Interviewer: The target is a polyketide cyclase from Chloroflexota, possibly just one domain of it, and the binder is a minibinder of 92 residues.
Target sequence: MYHFIVKKIIKQGFRDLSAGDYEAVLKRFARDIHFVFEGQHALGSELHSLDAVRLWFQRVLRIFPGLKFNVVQIVVSGWPWNTVVVSRLQVNAVLKNGQPYQNSLIQIVRLRWGRVVDDYLLENIQKLSAALAQQAQSGIDEAVATPICD
Starting binder, the first parent sequence: MSASSSSSGSSSEEQQQLQQLLRRELLRNAKRAKRLVLRFRREEREERRARRAARRDDDDDDDDDEEEEEEDREDARIIDAIFKMIDDLANS

Co-folded model of the target and the binder:
């Protein structure tokens, strides 16, 4: 029962993000969130505040408008006070030059009483870096901006 | 940069070197993900043990041993899932 509810929460978060509603996603985040997106690029960050994470979501949606997520697999372990979730997702967007962008994303989340306290994200870094370079060539300068930090 | 002239045979060698670097980075990220999940799981077990100790005085050592073995199997399952997902990510 509980793990099924957790899977629904995770799936709803990615549906909200695919609709561009990052504020609905942030409502589940703890104020002391630890947020990591792997890589040395404009989206690579290790953040410790909701304000910084909001800026990060705003950035990713400016770089990849219309970004879509499809949940492929979710593994849940633990209890309501400390739940670990590992997910694999397909990521899709259309770049400014009209070309499709596809990637895979792994997410590791820790939930405490329904709030996200840790969020660790890893994409195929070669594919993401190439997509960021293409978006910058198309005039989206933020795709090569300095990473957000707090 | 540069290099239209490197798009030939040198390109193949450079491509192999780049692939090796990317695989090392993915392996590093896999190890970081493994350590992260194991830390989360260890903290959960410690919290559970502390709650149990605060409730009672003791002595459920046999129950703790069986529970620990089950948790070790659960940890192994999660780690296996992570490594399979990272393999899929590398081949995507």
């Amino acid at each position: 029962m509980y793990h099924f509810i957790v899977k629904k929460i995770i799936k709803q978060g990615f549906r909200d993000l695919s609709a561009g509603d990052y504020e609905a996603v942030l409502k589940r985040f703890a104020r002391d969130i630890h947020f990591v997106f792997e890589g040395q690029h404009a989206l690579g960050s290790e953040l410790h505040s909701l304000d910084a994470v909001r800026l990060w979501f705003q950035r990713v949606l400016r770089i990849f408008p219309g970004l879509k997520f499809n949940v492929v697999q979710i593994v849940v372990s633990g209890w309501p006070w400390n739940t670990v979730v590992v997910s694999r997702l397909q990521v899709n967007a259309v770049l400014k030059n009209g070309q499709p962008y596809q990637n895979s994303l792994i997410q590791i989340v820790r939930l405490r009483w329904g709030r996200v306290v840790d969020d660790y994200l890893l994409e195929n870094i070669q594919k993401l870096s190439a997509a960021l370079a293409q978006q910058a060539q198309s005039g989206i300068d933020e795709a090569v901006a300095t990473p957000i930090c707090d | 940069m540069s290099a239209s002239s490197s798009s030939s045979g040198s390109s193949s060698e450079e491509q192999q070197q780049l692939q090796q670097l990317l695989r090392r980075e993915l392996l590093r990220n896999a190890k970081r993900a493994k350590r992260l999940v194991l830390r989360f799981r260890r903290e959960e077990r410690e919290e559970r043990r502390a709650r149990r100790a605060a409730r009672r005085d003791d002595d459920d050592d046999d129950d703790d041993d069986e529970e620990e073995e089950e948790e070790d199997r659960e940890d192994a399952r999660i780690i296996d899932a992570i490594f399979k997902m990272i393999d899929d990510l590398a081949n995507s």
The structures and the binding outcomes here are all computed, not measured, and may be mistaken. The first mutant carries Glu25→Arg + Glu43→Ser + Glu47→Gln + Arg51→Tyr. What do those binder residues do beforehand?

Designer: All four sit on the binder's first long helix. Glu25 rests against the target's Ile125, Glu43 and Glu47 form salt bridges with the target's Arg110 and Arg112, and Arg51 lies against its Trp81. The mutant scores far below the parent sequence, which stays in place. The model finds no settled way for it to dock, so there are no new contacts to read. A likely factor is the loss of two negative charges that face arginines, but the four replacements can't be separated.

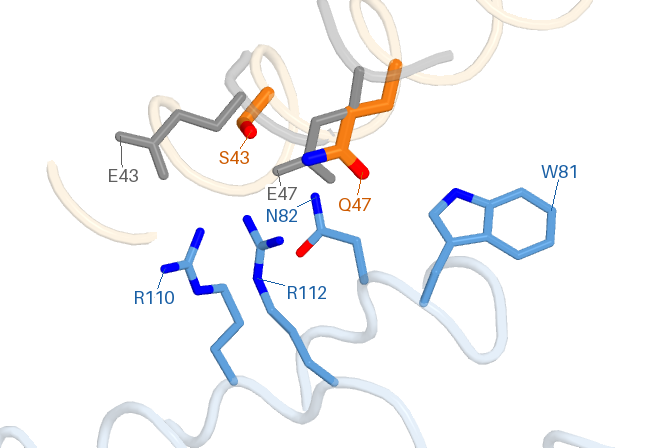
Glu43→Ser and Glu47→Gln, with the old side chains in gray, the new ones in orange and the target's Trp81, Asn82, Arg110 and Arg112 in blue. Here and below, any dashes link polar atoms that lie close in one sampled model; the description keeps to bonds found in a majority of the models.

Interviewer: Next, from the same parent: Phe40→Leu + Glu43→Ser + Arg48→Gln + Leu89→Tyr.

Designer: Phe40 lies against the target's Val84, Arg110 and Asp118, Glu43 pairs with Arg110, and Arg48 leans on Trp81. Leu89, near the end of the second helix, nestles among Ser104, Ile106, Leu122, Glu123 and Asn124, and its backbone hydrogen-bonds to Asn124. This mutant is a far poorer predicted binder, again without a dependable docked position, and is dropped. Glu43 loses its charge here too, which may contribute, but so may any of the other three.

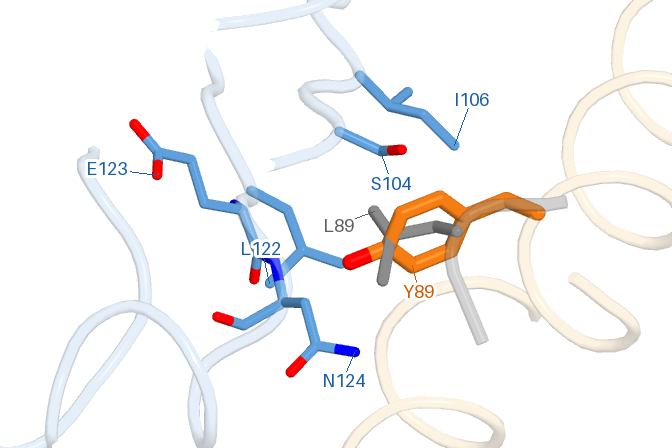
Leu89→Tyr beside the target's Ser104, Ile106, Leu122, Glu123 and Asn124.

Interviewer: Now a single replacement on the second helix, Ile82→Asp. What is Ile82 touching?

Designer: The side chain of Val86, on one of the target's strands. Putting aspartate there is predicted to weaken binding severely, and the parent sequence is kept. The binder shifts to a different pose, in which Asp82 hydrogen-bonds to the backbone of the target's Met1. With only one residue changed, the replacement itself is responsible. The probable reason is that a charged side chain is a poor partner for a greasy valine.

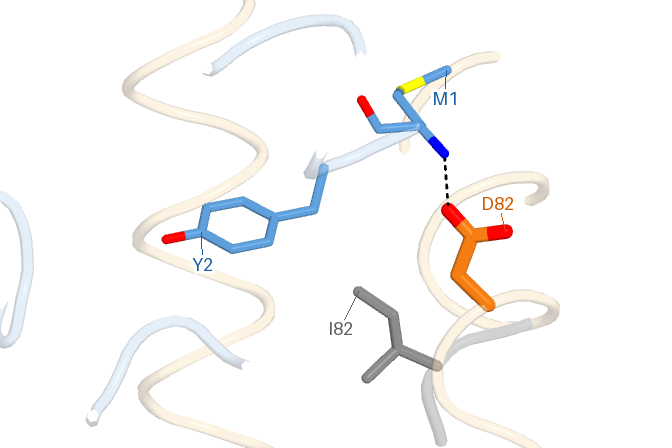
Ile82→Asp, with the old binder laid onto the new pose and the target's Met1 and Tyr2 drawn.

Interviewer: Back on the first helix: Asn29→Ile + Arg32→Tyr + Phe40→Tyr + Glu43→Gln.

Designer: Asn29 touches the target's Glu38 and Leu122. Arg32 forms salt bridges with Glu38 and Glu46, Phe40 covers Val84, Arg110 and Asp118, and Glu43 pairs with Arg110. The mutant scores far below its parent and goes no further. No reliable pose emerges. Two charged partners become neutral at once, which plausibly hurts, though the mutant can't show how much each replacement matters.

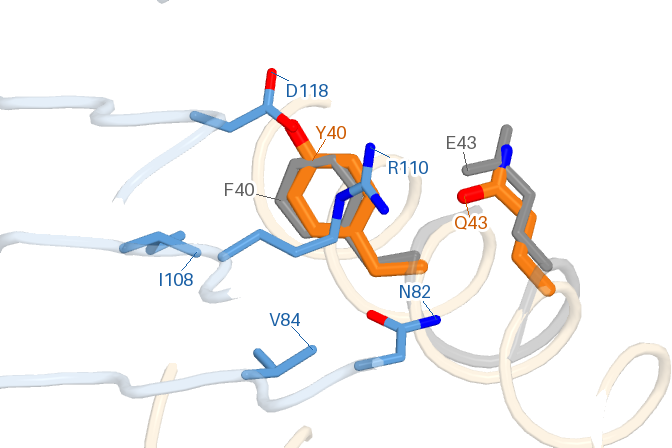
Phe40→Tyr and Glu43→Gln near the target's Asn82, Val84, Ile108, Arg110 and Asp118.

Interviewer: Then Ser7→Phe, close to the start of the chain.

Designer: Ser7 has no lasting contact with the target. The mutant scores level with the parent sequence, which is retained. Phe7 finds no lasting contact either, so a neutral result is unsurprising. Elsewhere, Phe40 gains Ile108 and Glu47 a hydrogen bond to Asn82, while Glu25 loses Ile125.

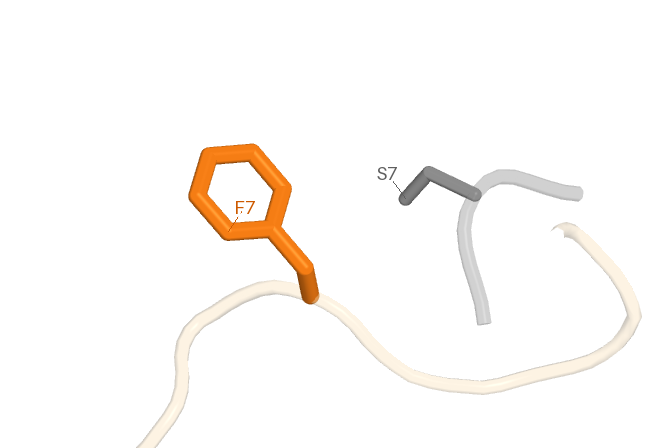
Ser7→Phe, with the old binder laid onto the new pose and no target residue near enough to draw.

Interviewer: What about Ser6→Ala + Glu25→Gln?

Designer: Ser6 makes no steady contact, and Glu25 rests against the target's Ile125. This mutant is a better predicted binder, so Ala6 and Gln25 both enter the parent sequence. Gln25 meets Ile125 only lightly, and Glu47 gains a hydrogen bond to Asn82. Those changes don't clearly explain the improvement, and the two replacements are never tested apart.

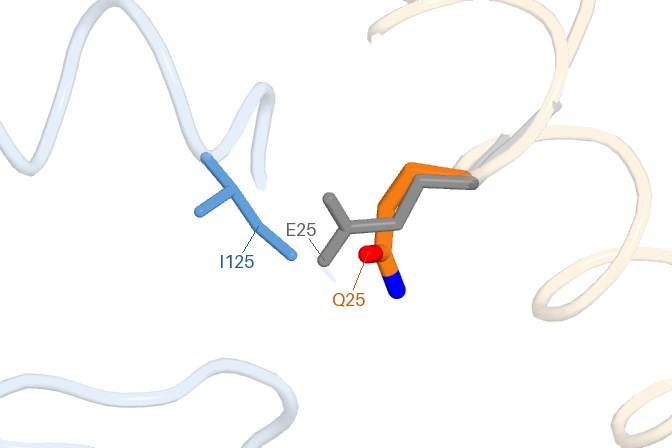
Glu25→Gln beside the target's Ile125.

Interviewer: On that new parent, Glu44→Gln alone.

Designer: Glu44 sits against the target's Asn82. Replacing it is predicted to strengthen binding, and Gln44 is carried forward. Its side chain now hydrogen-bonds to Ser77 and to the backbone of Ser77 and Asn82, and it also touches Trp79 and Val84. A neutral amide probably suits this polar patch better than a negative charge. There is a cost: Arg32 loses its salt bridge with Glu46 and its contact with Tyr120, and Val37 loses Val84.

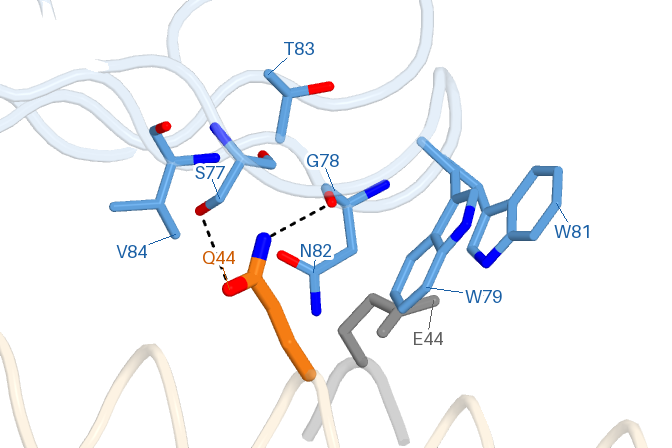
Glu44→Gln among the target's Ser77, Gly78, Trp79, Trp81, Asn82, Thr83 and Val84.

Interviewer: Now a spread of larger rings: Glu43→Tyr + Ile78→Tyr + Ile82→His + Ser92→Trp.

Designer: Glu43 holds its salt bridge with the target's Arg110. Ile78 grazes Val75 and Ser77, Ile82 sits against Val75 and Val86, and Ser92 hydrogen-bonds to Asn124. The mutant is a far poorer predicted binder and is set aside, with no trustworthy pose. Polar histidine in place of Ile82 may be part of the trouble, as may the missing charge at position 43, but the blame stays shared.

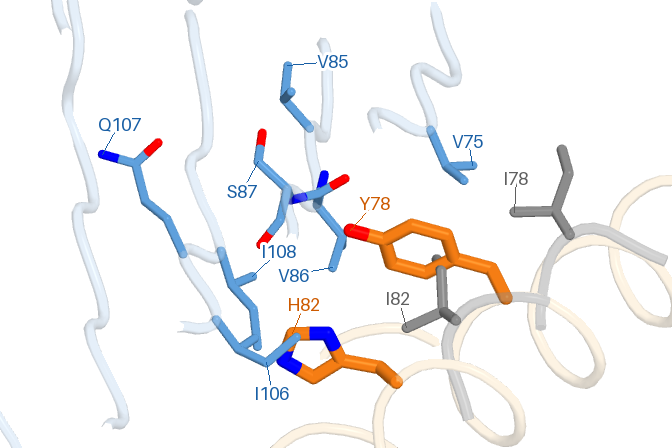
Ile78→Tyr and Ile82→His, laid onto the earlier design's pose, near the target's Val75, Val85, Val86, Ser87, Ile106, Gln107 and Ile108.

Interviewer: Does Asn29→Ala matter by itself?

Designer: Asn29 touches the target's Glu38 and Leu122. The score hardly moves, and the parent sequence keeps Asn29. Ala29 still reaches both residues, and its backbone hydrogen-bonds to Tyr120. The asparagine's polar group therefore seems dispensable.

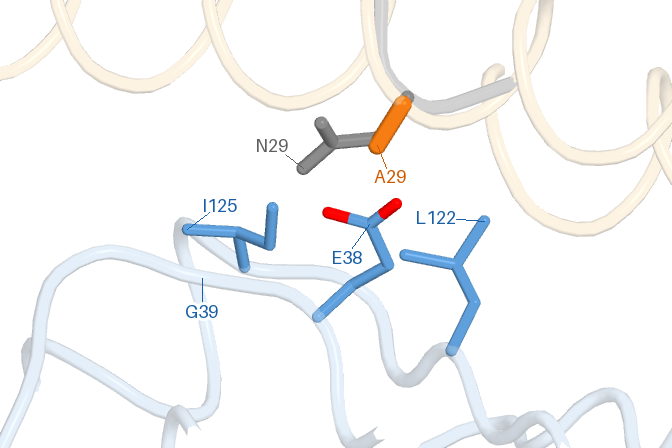
Asn29→Ala near the target's Glu38, Gly39, Leu122 and Ile125.

Interviewer: A gentler pair next: Glu43→Asp + Ile86→Met.

Designer: Glu43 has its salt bridge with the target's Arg110, and Ile86 only brushes Ile106. The mutant scores below the parent sequence, clearly though not drastically, and is rejected. Yet Asp43 keeps the salt bridge and Met86 rests more firmly on Ile106. Some neighbors lose contacts, including Leu89 with Leu105 and Ile82 with Val75, but others gain them, so the contacts don't settle the cause.

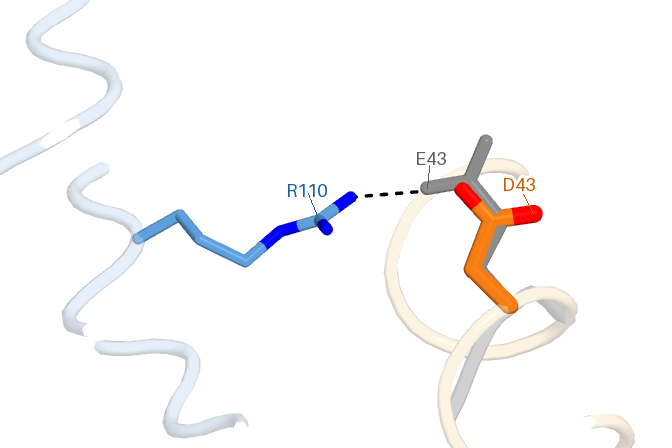
Glu43→Asp facing the target's Arg110.

Interviewer: Then Leu22→Met + Arg23→Ser + Arg41→Tyr + Gln44→Glu, which puts the original glutamate back at 44.

Designer: Leu22 lies on the target's Ile125 and Gln126, Arg23 on Gln126, Arg41 hydrogen-bonds to Ser77, and Gln44 has the contacts it gained earlier. Overall the mutant is an equal predicted binder, and nothing is adopted. Met22 shifts toward Ser129, Ser23 hydrogen-bonds to Gln126, and Tyr41 keeps the bond to Ser77 while adding Val84. Glu44 loses its hydrogen bonds. One replacement may be offsetting another, but that is a guess.

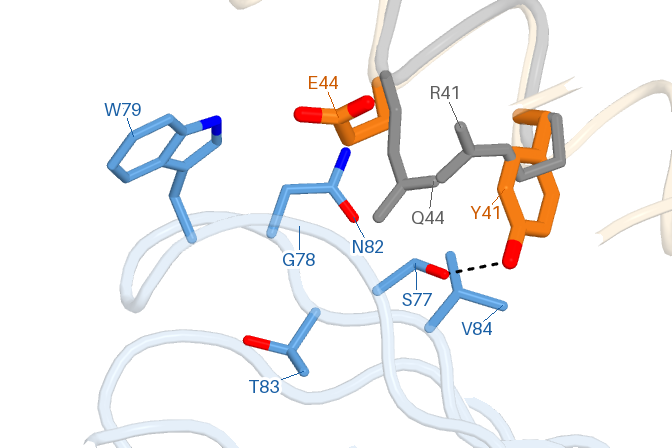
Arg41→Tyr and Gln44→Glu near the target's Ser77, Gly78, Trp79, Asn82, Thr83 and Val84.

Interviewer: And Ala3→Leu, at the very start of the first helix?

Designer: Ala3 has no steady contact with the target, and neither does Leu3. The mutant matches the parent sequence, which stands. Extra bulk out of the target's reach has little to act on.

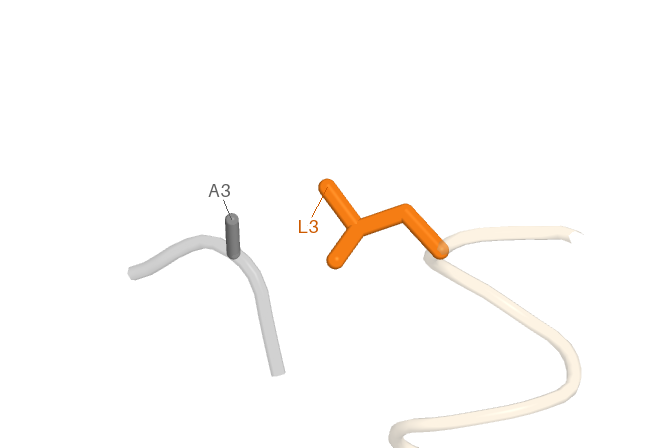
Ala3→Leu, with the old binder laid onto the new pose and no target residue near enough to draw.

Interviewer: Position 44 again, now Gln44→Asn.

Designer: Gln44 bonds to Ser77 and to the backbone of Ser77 and Asn82. With asparagine the score is about the same, and Gln44 stays. Asn44 keeps the hydrogen bond to the backbone of Asn82 but loses Ser77, Trp79 and Val84, presumably because it is shorter. Those lost contacts seem to count for little in the prediction.

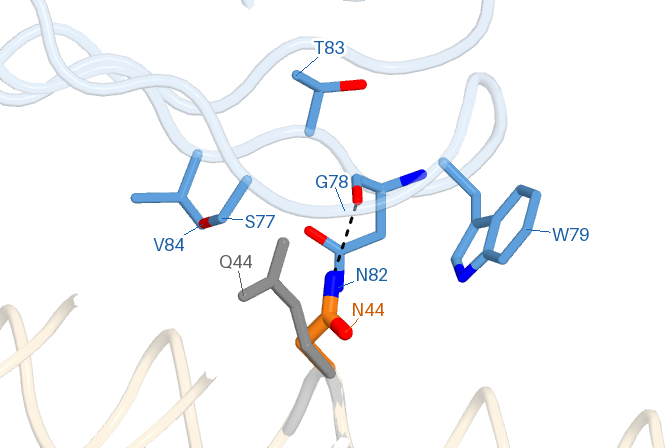
Gln44→Asn among the target's Ser77, Gly78, Trp79, Asn82, Thr83 and Val84.

Interviewer: Four at once: Leu26→Gln + Asn29→Ala + Arg41→Phe + Ile78→Lys.

Designer: Leu26 touches the target's Asn124, Asn29 touches Glu38 and Leu122, Arg41 hydrogen-bonds to Ser77, and Ile78 skims Val75 and Ser77. The mutant scores above its parent, and all four replacements are carried forward. Gln26 hydrogen-bonds to the backbone of Glu123 and Ile125, Lys78 does the same with Val76, Phe41 lies against Ser77, and Ala29 keeps Glu38. Longer polar side chains reaching exposed backbone may explain the gain. Ala29 is neutral when tried alone, but the other three are never isolated.

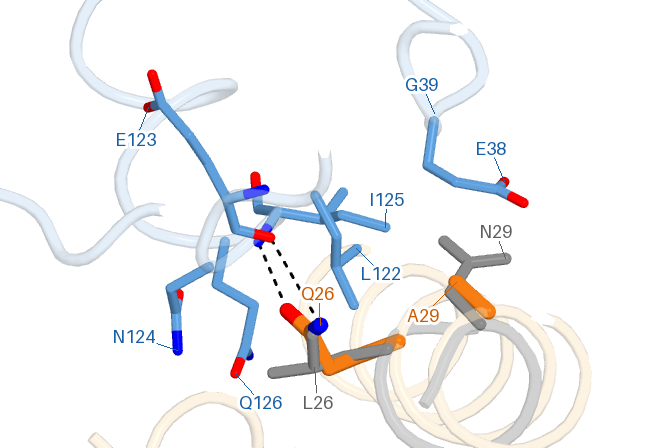
Leu26→Gln and Asn29→Ala near the target's Glu38, Gly39, Leu122, Glu123, Asn124, Ile125 and Gln126.

Interviewer: On that parent, Ala90→Pro, near the end of the second helix.

Designer: Ala90 makes only slight contact with the target's Asn124. The proline mutant is on a par with its parent and is not adopted. Pro90's backbone hydrogen-bonds to Asn124, while Ser92 trades its bond to Asn124 for one to Ser104. Gains and losses nearby may roughly cancel.

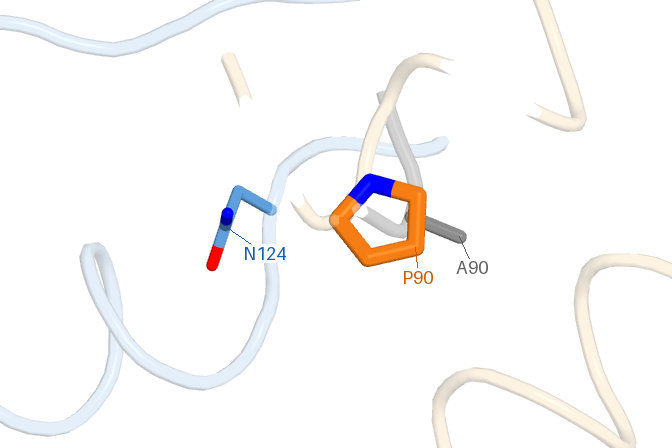
Ala90→Pro beside the target's Asn124.

Interviewer: So which sequence stands at the end?

Designer: The one with Ala6, Gln25, Gln26, Ala29, Phe41, Gln44 and Lys78. It is a far better predicted binder than the starting design.
Final binder: MSASSASSGSSSEEQQQLQQLLRRQQLRAAKRAKRLVLRFFREQREERRARRAARRDDDDDDDDDEEEEEEDREDARKIDAIFKMIDDLANS

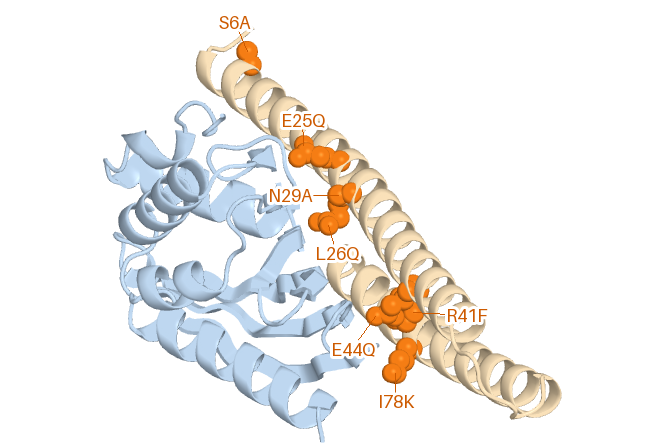
The whole final complex, with the target in pale blue, the binder in pale orange and the side chains that differ from the start as orange spheres.

Interviewer: What does this target want from a binder?

Designer: The predictions favor a nonpolar core on both helices. Leu36, Val37 and Phe40 on the first, and Ile82, Met85, Ile86 and Leu89 on the second, cover the target's valines, isoleucines, Leu122 and Tyr120. Position 82 gives the clearest warning: aspartate there, on its own, is heavily penalized.

Around that core, charges should match. Glu43 and Glu47 face Arg110 and Arg112, and Arg32 faces Glu38. Every mutant that neutralizes Glu43 fares far worse, though always alongside other replacements. Even aspartate there, paired with Met86, comes out behind.

At the rim, the predictions favor polar side chains that can reach the target's backbone. Gln44 beats glutamate in a direct test, though asparagine does equally well and glutamate returns without penalty in a group. Gln26 and Lys78 fit the same idea, but only as part of a group. Position 29 needs nothing more than alanine, and positions 3 and 7 lie too far away to help. The thing to avoid is changing the core and the charge pairs together: it is predicted to cost the most and reveals the least about why.